The starting design is a 63-residue minibinder with three helices, and its target is an AMP-binding enzyme C-terminal domain-containing protein from Bradyrhizobium.

Target sequence: MTQRMNYRSVTPAAGREKDVIVRGGSAISPIEIERALLSHPLVRDAAVFGAPDPVLGQRVAAVVQLEGGSDEAAIDNILGATREQLADYKVPELLVVVDAVPRNPLGEIDRHALAQLIFGIPAHQRLQ

Starting design: SFSDEQILEMIALYLRMRYARINEEEAEILLDRLREIIKSETDDEDFENEIVSIFEEALKENQ

Backbone model:
Amino acid sequence: MTQRMNYRSVTPAAGREKDVIVRGGSAISPIEIERALLSHPLVRDAAVFGAPDPVLGQRVAAVVQLEGGSDEAAIDNILGATREQLADYKVPELLVVVDAVPRNPLGEIDRHALAQLIFGIPAHQRLQ
Amino acid sequence: SFSDEQILEMIALYLRMRYARINEEEAEILLDRLREIIKSETDDEDFENEIVSIFEEALKENQ
Repeated sequence: MTQRMNYRSVTPAAGREKDVIVRGGSAISPIEIERALLSHPLVRDAAVFGAPDPVLGQRVAAVVQLEGGSDEAAIDNILGATREQLADYKVPELLVVVDAVPRNPLGEIDRHALAQLIFGIPAHQRLQ
Repeated sequence: SFSDEQILEMIALYLRMRYARINEEEAEILLDRLREIIKSETDDEDFENEIVSIFEEALKENQ
């Protein structure tokens, strides 16, 4: 399925650590999906969040840090295993590999550091 | 400053621009949303344009 996007955000409910993803009216726990991804032996770390989608409100997106020596076949293997564990609508539709998922001392995703890693916002001075 | 939710939304917009299959009309809608988020936190148009140019470069790499 080709992903198309006209921005009409369905903002996830503001939560403490993990916001619920709402995809086409279905509520999806990012924690459930993260657990499924992390259960795979090739996945070292994972972060799951809702990506804005003009048709569905949000779609499931994931960033994954792989164990060493992995290639594109690892991504297909990981998604295949995820489809065996999760209902189809919960399977990440955007899954990209990152060198590291940055986290704070409490183990929570450092979203500002992740933004810096992914697109290089000169963030800390201006985001403050 | 940007909230955690705003940062996550900007990350999602970037990933769509860089890796998702989108057309020019869809890309403009995403860039409009990005500008809206930035304007909600700052009046600095140079900063806004700098961030937007990063996303526009991601779109070029996606082509």

The binder's first helix supplies most of the interface. It lies across the target's strand residues Phe49, Ala51, Pro52 and Val96 and against a target helix that includes Arg111 through Phe119. Along it, binder Asp4 forms a salt bridge with target Arg111, and binder Arg16 forms one with target Asp53. The binder's third helix meets target Phe119, Ile121 and Arg126.

All structures and all changes in binding described here come from computation, not from measurement. Each round makes a swap in the binder and compares the result with the parent, the best design up to that point.

## Round 1: I7Q

Q: Binder Ile7, in the first helix, rests against target Arg111, His112 and Leu127. What does I7Q do?

A: The swap is predicted to be harmful, and the parent stays. The variant cannot be placed reliably on the target, so its contacts are unknown. A polar amide probably substitutes poorly for a hydrocarbon side chain next to leucine and the nonpolar stem of arginine.

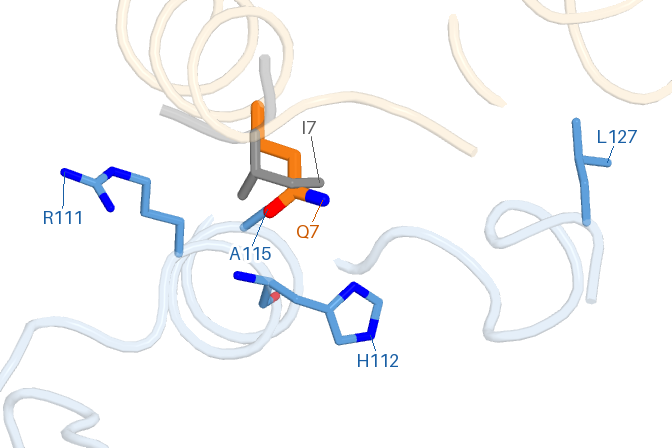
I7Q is shown with the old side chain in gray, the new one in orange, and target Arg111, His112, Ala115 and Leu127 in blue. Each close-up shows one of several predicted models, with close polar atoms joined by dashes; the text goes by what most predictions agree on, which may be fewer bonds.

## Round 2: F55Y

Q: In the third helix, binder Phe55 touches target Phe119. How does F55Y, which adds a hydroxyl to the ring, compare?

A: It is inferior by the score and is dropped. No dependable binding arrangement emerges. The hydroxyl may land in nonpolar surroundings, where it would give up water without finding a hydrogen-bond partner.

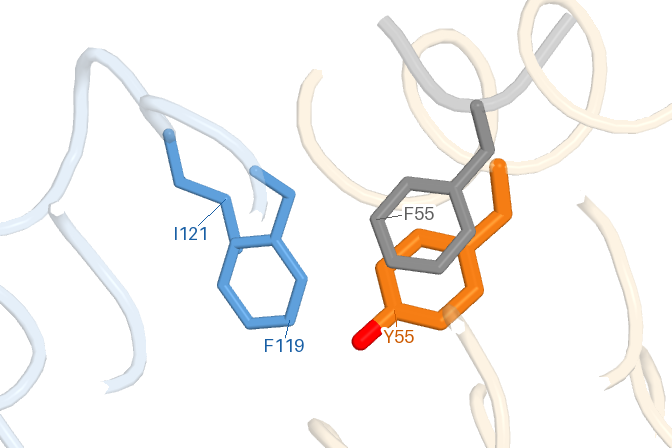
F55Y appears beside target Phe119 and Ile121.

## Round 3: I29V

Q: Binder Ile29 sits in the second helix and makes no lasting contact with the target. What follows from I29V?

A: The change is predicted to be neutral and is not carried forward. Val29 also stays off the target. The binder shifts, so that its Met10 meets target Phe119 while its Ala12 and Leu15 leave target Phe49, changes that may offset each other.

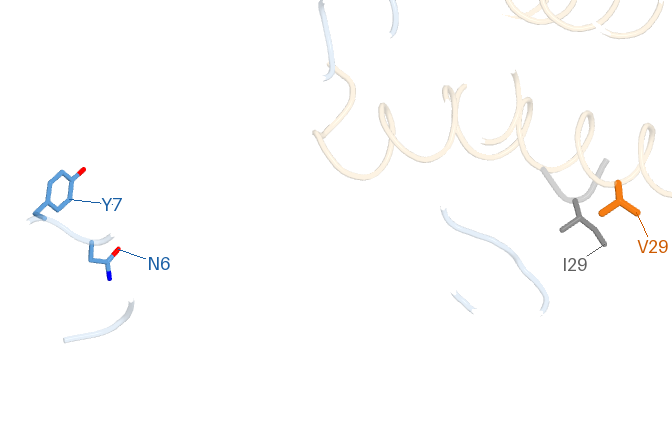
I29V is drawn with target Asn6 and Tyr7.

## Round 4: Y14I

Q: Binder Tyr14, in the first helix, lies against target Ile118 and Phe119. What is the effect of Y14I?

A: It is predicted to be deleterious, so Tyr14 remains. The modelled complex is too uncertain to read. Isoleucine is hydrophobic, but its shorter, branched side chain probably cannot cover these target residues as a broad aromatic ring does.

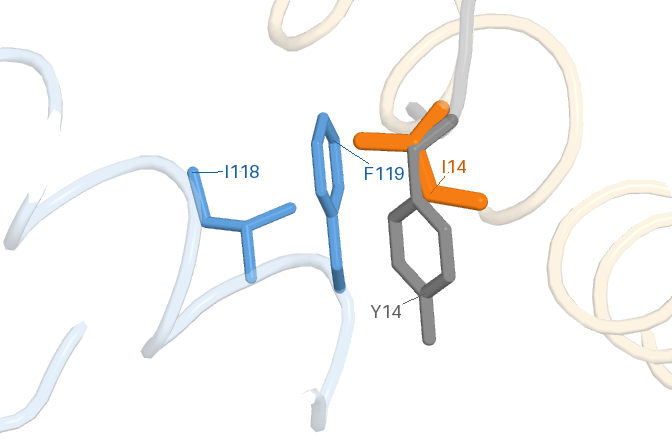
Y14I is seen next to target Ile118 and Phe119.

## Round 5: F47K

Q: The ring of binder Phe47, in the third helix, leans on target Arg126. How does F47K fare?

A: This variant is inferior by the score and is set aside. Lys47 finds no regular partner, and the binder moves. Its Met10 reaches target Phe119, but its Tyr19 and Ile51 lose target Val96 and Ile121, respectively. A ring can lie flat against arginine, whereas a positive lysine is likely to be repelled.

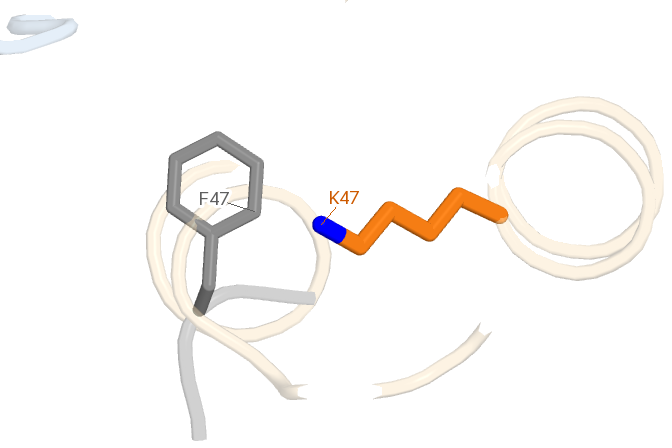
F47K is shown with the old binder laid onto the new pose and no target residue near enough to draw.

## Round 6: E9W

Q: Binder Glu9, in the first helix, contacts target Pro52. What happens with E9W?

A: Tryptophan is predicted to be harmful here, and Glu9 is kept. The prediction gives no trustworthy placement for the variant. Aromatic rings often stack well on proline, but this site may lack room for one so large.

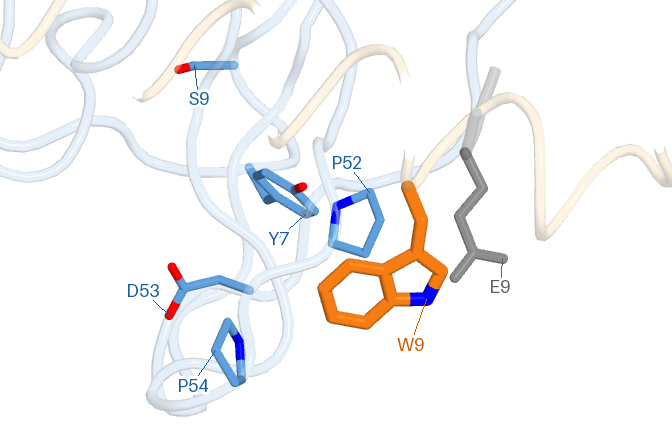
E9W is pictured with target Tyr7, Ser9, Pro52, Asp53 and Pro54.

## Round 7: A20M

Q: Binder Ala20, in the loop after the first helix, only grazes target Leu94. What does A20M bring?

A: By the score it is inferior, and the parent is unchanged. The binder's position becomes uncertain, leaving no contacts to explain the result. Extra nonpolar length alone does not seem to suit this spot.

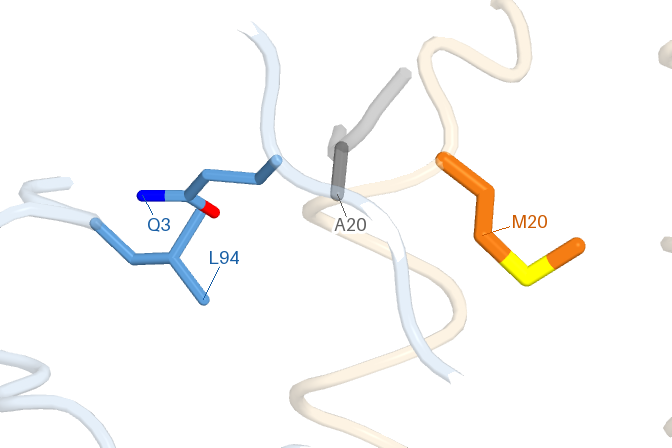
The A20M variant is laid onto the parent's pose, near target Gln3 and Leu94.

## Round 8: E26Q

Q: Binder Glu26, in the second helix, has no consistent target partner. How does removing its charge with E26Q turn out?

A: The swap is predicted to be deleterious and is discarded. It yields no reliable complex, and the parent's contacts do not explain why. A residue can evidently matter to the prediction without steadily touching the target.

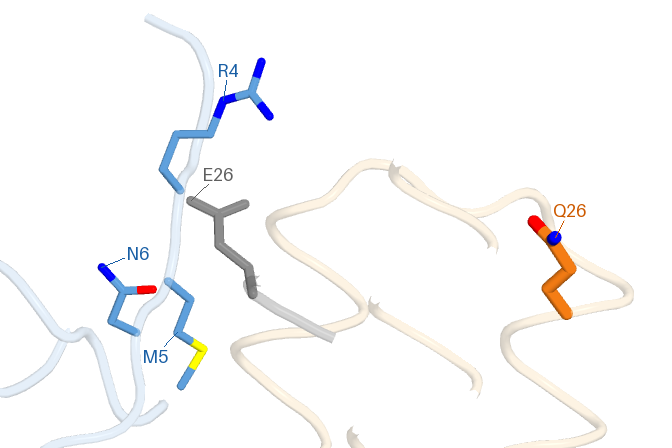
The E26Q variant is overlaid on the parent's pose, with target Arg4, Met5 and Asn6.

## Round 9: I7W

Q: Binder Ile7 still sits against target Arg111, His112 and Leu127. What comes of I7W?

A: It is predicted to be harmless, but offers no clear gain, so Ile7 stays. Trp7 keeps those neighbors and adds target Ala115 and Ile121. Binder Met10 also gains target Phe119, and binder Ile51 gains target Pro122. Taken with I7Q, this suggests that nonpolar character matters more here than size, and that added contacts need not improve a design.

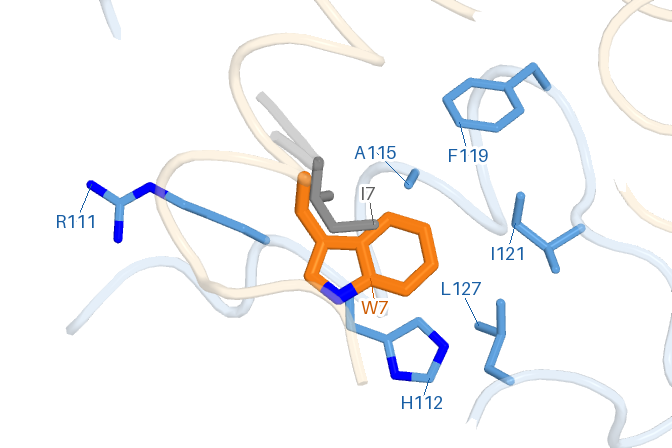
I7W is shown among target Arg111, His112, Ala115, Phe119, Ile121 and Leu127.

## Round 10: A20K

Q: In the binder's loop, Ala20 makes only glancing contact with target Leu94. What does A20K bring?

A: Lysine is predicted to be beneficial, and this variant becomes the parent. Lys20 lies along target Leu94 and hydrogen-bonds to the backbone of target Glu93. The binder resettles, bringing its Met10 to target Phe119 and drawing its Ile11, Ala12 and Leu15 off target Phe49. The hydrogen bond is a likely source of the gain, since methionine has similar reach but no donor at its tip.

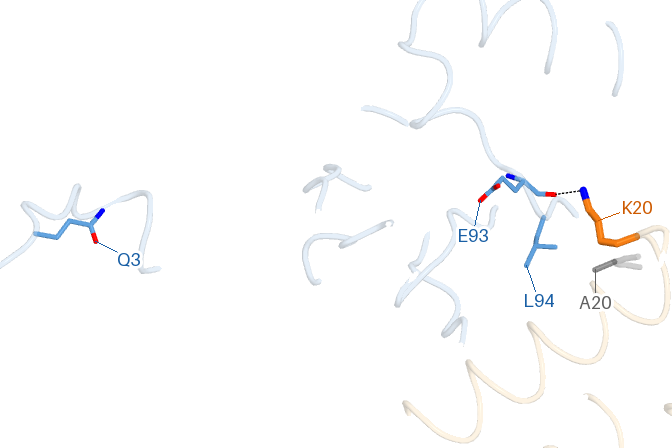
A20K appears with target Gln3, Glu93 and Leu94.

## Round 11: L8H

Q: Binder Leu8, in the first helix, touches target Phe49 and Arg111. How does L8H compare with the parent?

A: It is far inferior by the score, and Leu8 is retained. His8 keeps only target Phe49. As the binder shifts, its Ile7 gains target Ala115 and its Ile11 and Leu15 regain Phe49. However, binder Asp4 loses its salt bridge to target Arg111, and binder Lys20 loses its hydrogen bond. A flat, polar ring probably seats the helix differently, disturbing polar links at both ends.

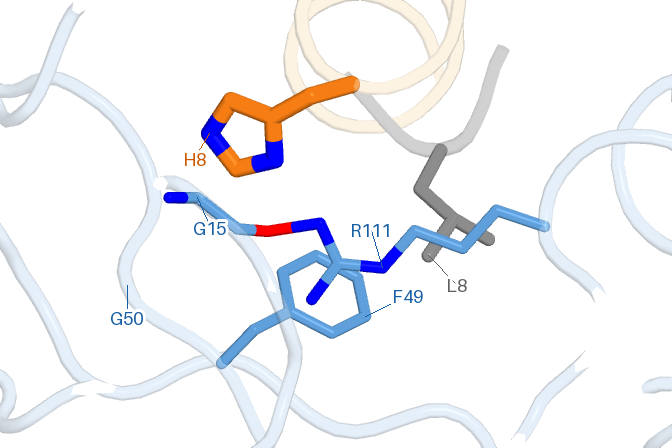
L8H is shown with the old binder laid onto the new pose, beside target Gly15, Phe49, Gly50 and Arg111.

## Round 12: K20R

Q: Binder Lys20 bonds to the backbone of target Glu93 and rests on target Leu94. What is the effect of K20R?

A: The swap is predicted to be strongly deleterious, so lysine stays. Arg20 holds no lasting target contact. The displaced binder gains the same contacts with target Ala115 and Phe49 as with L8H, while its Asp4 parts from target Arg111 and its Glu9 from target Pro52. Positive charge alone is apparently insufficient: lysine's slim tip may fit where arginine's broad one cannot.

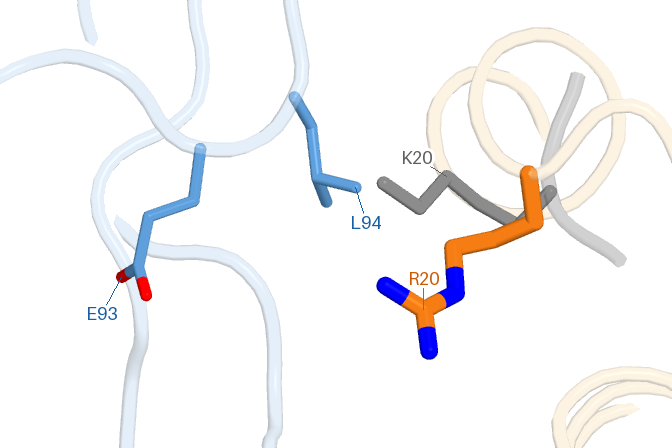
K20R is drawn beside target Glu93 and Leu94.

## Round 13: R16E

Q: Binder Arg16, in the first helix, forms a salt bridge with target Asp53. What does R16E do?

A: It is predicted to be very harmful and is not kept. No credible bound position is found. Reversing the charge removes the basis of the salt bridge and probably sets two repelling carboxylates side by side.

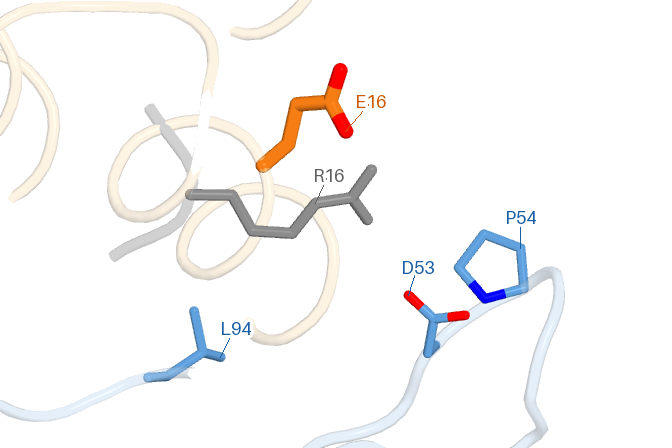
The R16E variant is laid onto the parent's pose, with target Asp53, Pro54 and Leu94.

## Round 14: R16T

Q: R16T replaces the same binder arginine, the partner of target Asp53, with a small, uncharged residue. How does it fare?

A: By the score it is far inferior, and Arg16 remains. Here too the complex is poorly defined. Because threonine brings no negative charge, losing arginine's reach and salt bridge seems costly even without repulsion.

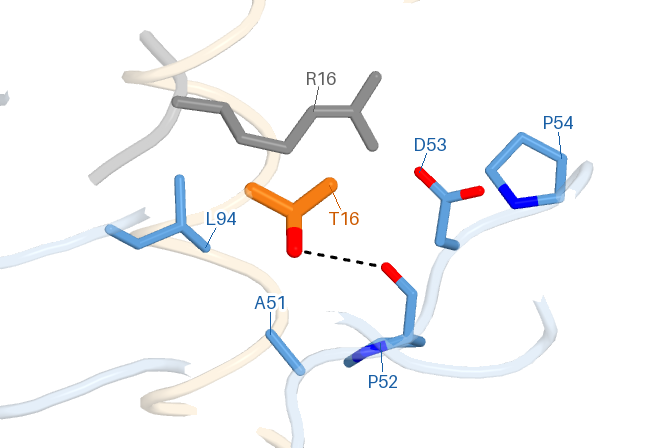
R16T is seen with target Ala51, Pro52, Asp53, Pro54 and Leu94.

## Round 15: F2R

Q: In the current parent, Phe2 in the binder's opening loop makes a backbone hydrogen bond with target His112. What happens with F2R?

A: Arginine is predicted to be deleterious, and the parent stands. Arg2 has no stable hold on the target. The binder slides, bringing its Ile7 and Met10 against target Leu127 and its Arg16 near the like-charged target Arg59. The lost hydrogen bond may contribute, though a side chain would affect a backbone bond only indirectly.

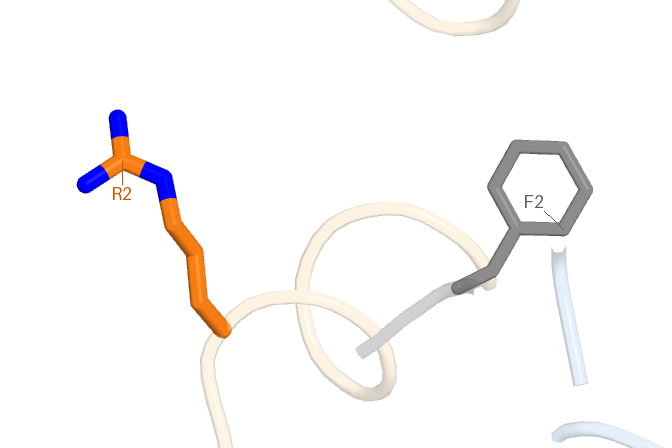
F2R is shown with the old binder overlaid on the new pose and no target residue within drawing range.

## Round 16: I51E

Q: Binder Ile51, in the third helix, now rests against target Pro122. What comes of I51E?

A: The variant is superior by the score and becomes the parent. Glu51 only brushes target Phe119 and Pro122. Elsewhere, binder Arg16 settles against target Leu94 and Arg59, despite the latter's like charge, and binder Ala12 loosens from target Ala51. These contacts give no clear explanation, although glutamate may suit a partly exposed edge of the interface.

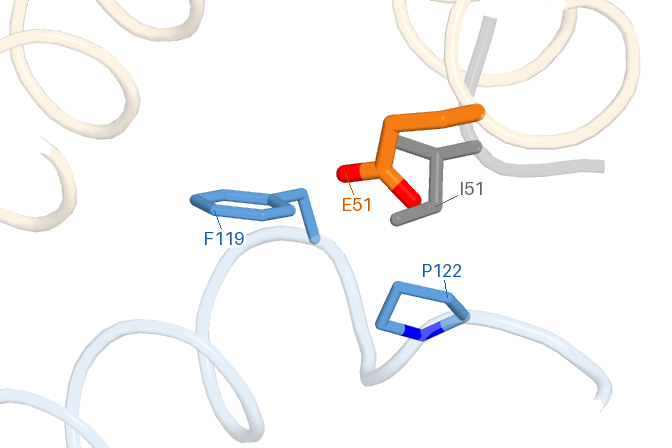
I51E appears next to target Phe119 and Pro122.

## Round 17: A12G

Q: Binder Ala12, in the first helix, lightly touches target Ala51 and Leu94. What follows from removing its methyl group with A12G?

A: The swap is predicted to be helpful and is carried forward. Gly12 skims the same residues, and no other contact changes, so the cause is unclear. Glycine usually destabilizes a helix, but here it may ease a close approach to the target's strands.

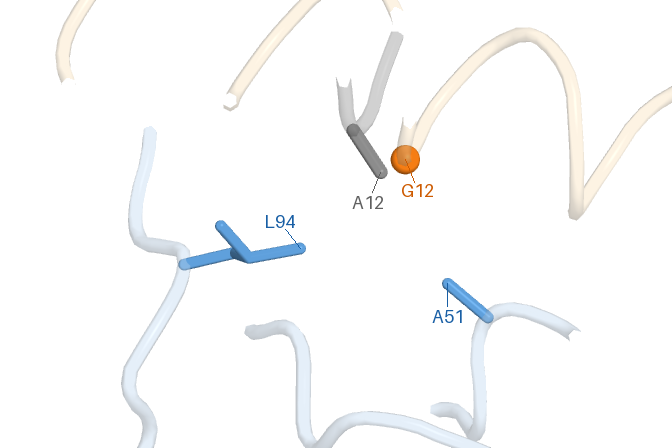
A12G is pictured with target Ala51 and Leu94.

## Round 18: D46E

Q: Binder Asp46, in the third helix, has no persistent contact with the target. How does D46E turn out?

A: It is predicted to be neutral, and the parent is kept. Glu46 likewise stays clear of the target. Lengthening a side chain outside the interface while preserving its charge probably changes little.

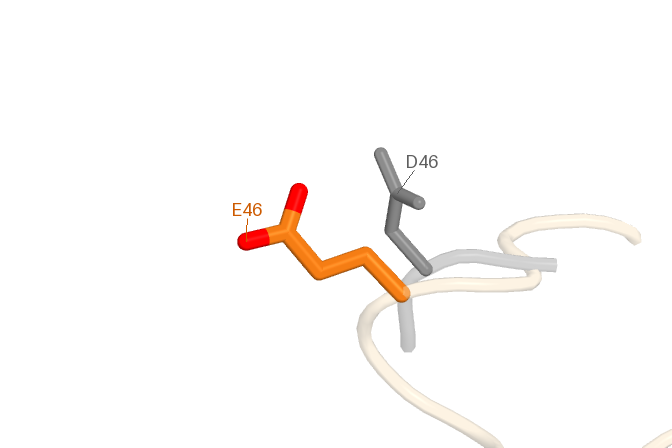
D46E is shown with no target residue close enough to draw.

## The best design

The best design of the series carries A12G+A20K+I51E and is far superior to the starting design by the score, with a confidently predicted interface.

Final sequence: SFSDEQILEMIGLYLRMRYKRINEEEAEILLDRLREIIKSETDDEDFENEEVSIFEEALKENQ

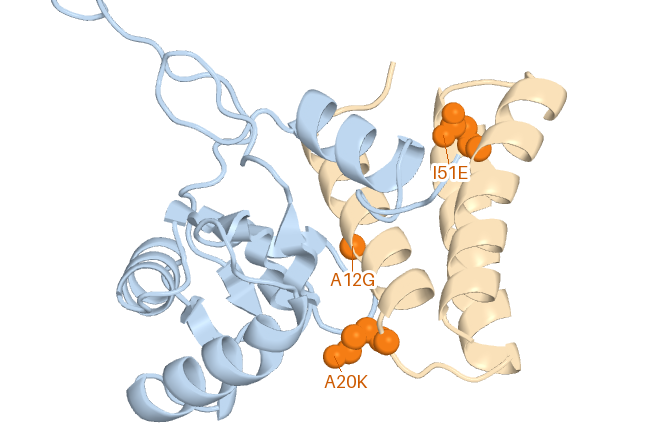
The whole final complex is shown with the target in pale blue, the binder in pale orange and the side chains that differ from the start as orange spheres.

## What this target wants

The predictions favor a largely nonpolar face on the binder's first helix. Binder Ile7, Leu8, Ile11 and Leu15 together cover target Phe49, Leu94, Val96 and the helical surface from Arg111 to Ala115. Binder position 7 accepts isoleucine or tryptophan, while position 8 strongly prefers leucine to histidine. Target Phe119 gathers binder Met10, Tyr14, Ile54 and Phe55, with an aromatic ring favored at 14 and a ring without a hydroxyl at 55.

Around this core, the predictions favor specific polar links: binder Asp4 to target Arg111, binder Arg16 to target Asp53, and binder Lys20 to the backbone of target Glu93. They also prefer glycine at binder position 12 and glutamate at 51, for less certain reasons.

In the binder, the predictions argue against polar residues at 7 or 8, tryptophan at 9, loss of arginine at 16, methionine or arginine at 20, glutamine at 26, and positive charges in place of Phe2 or Phe47.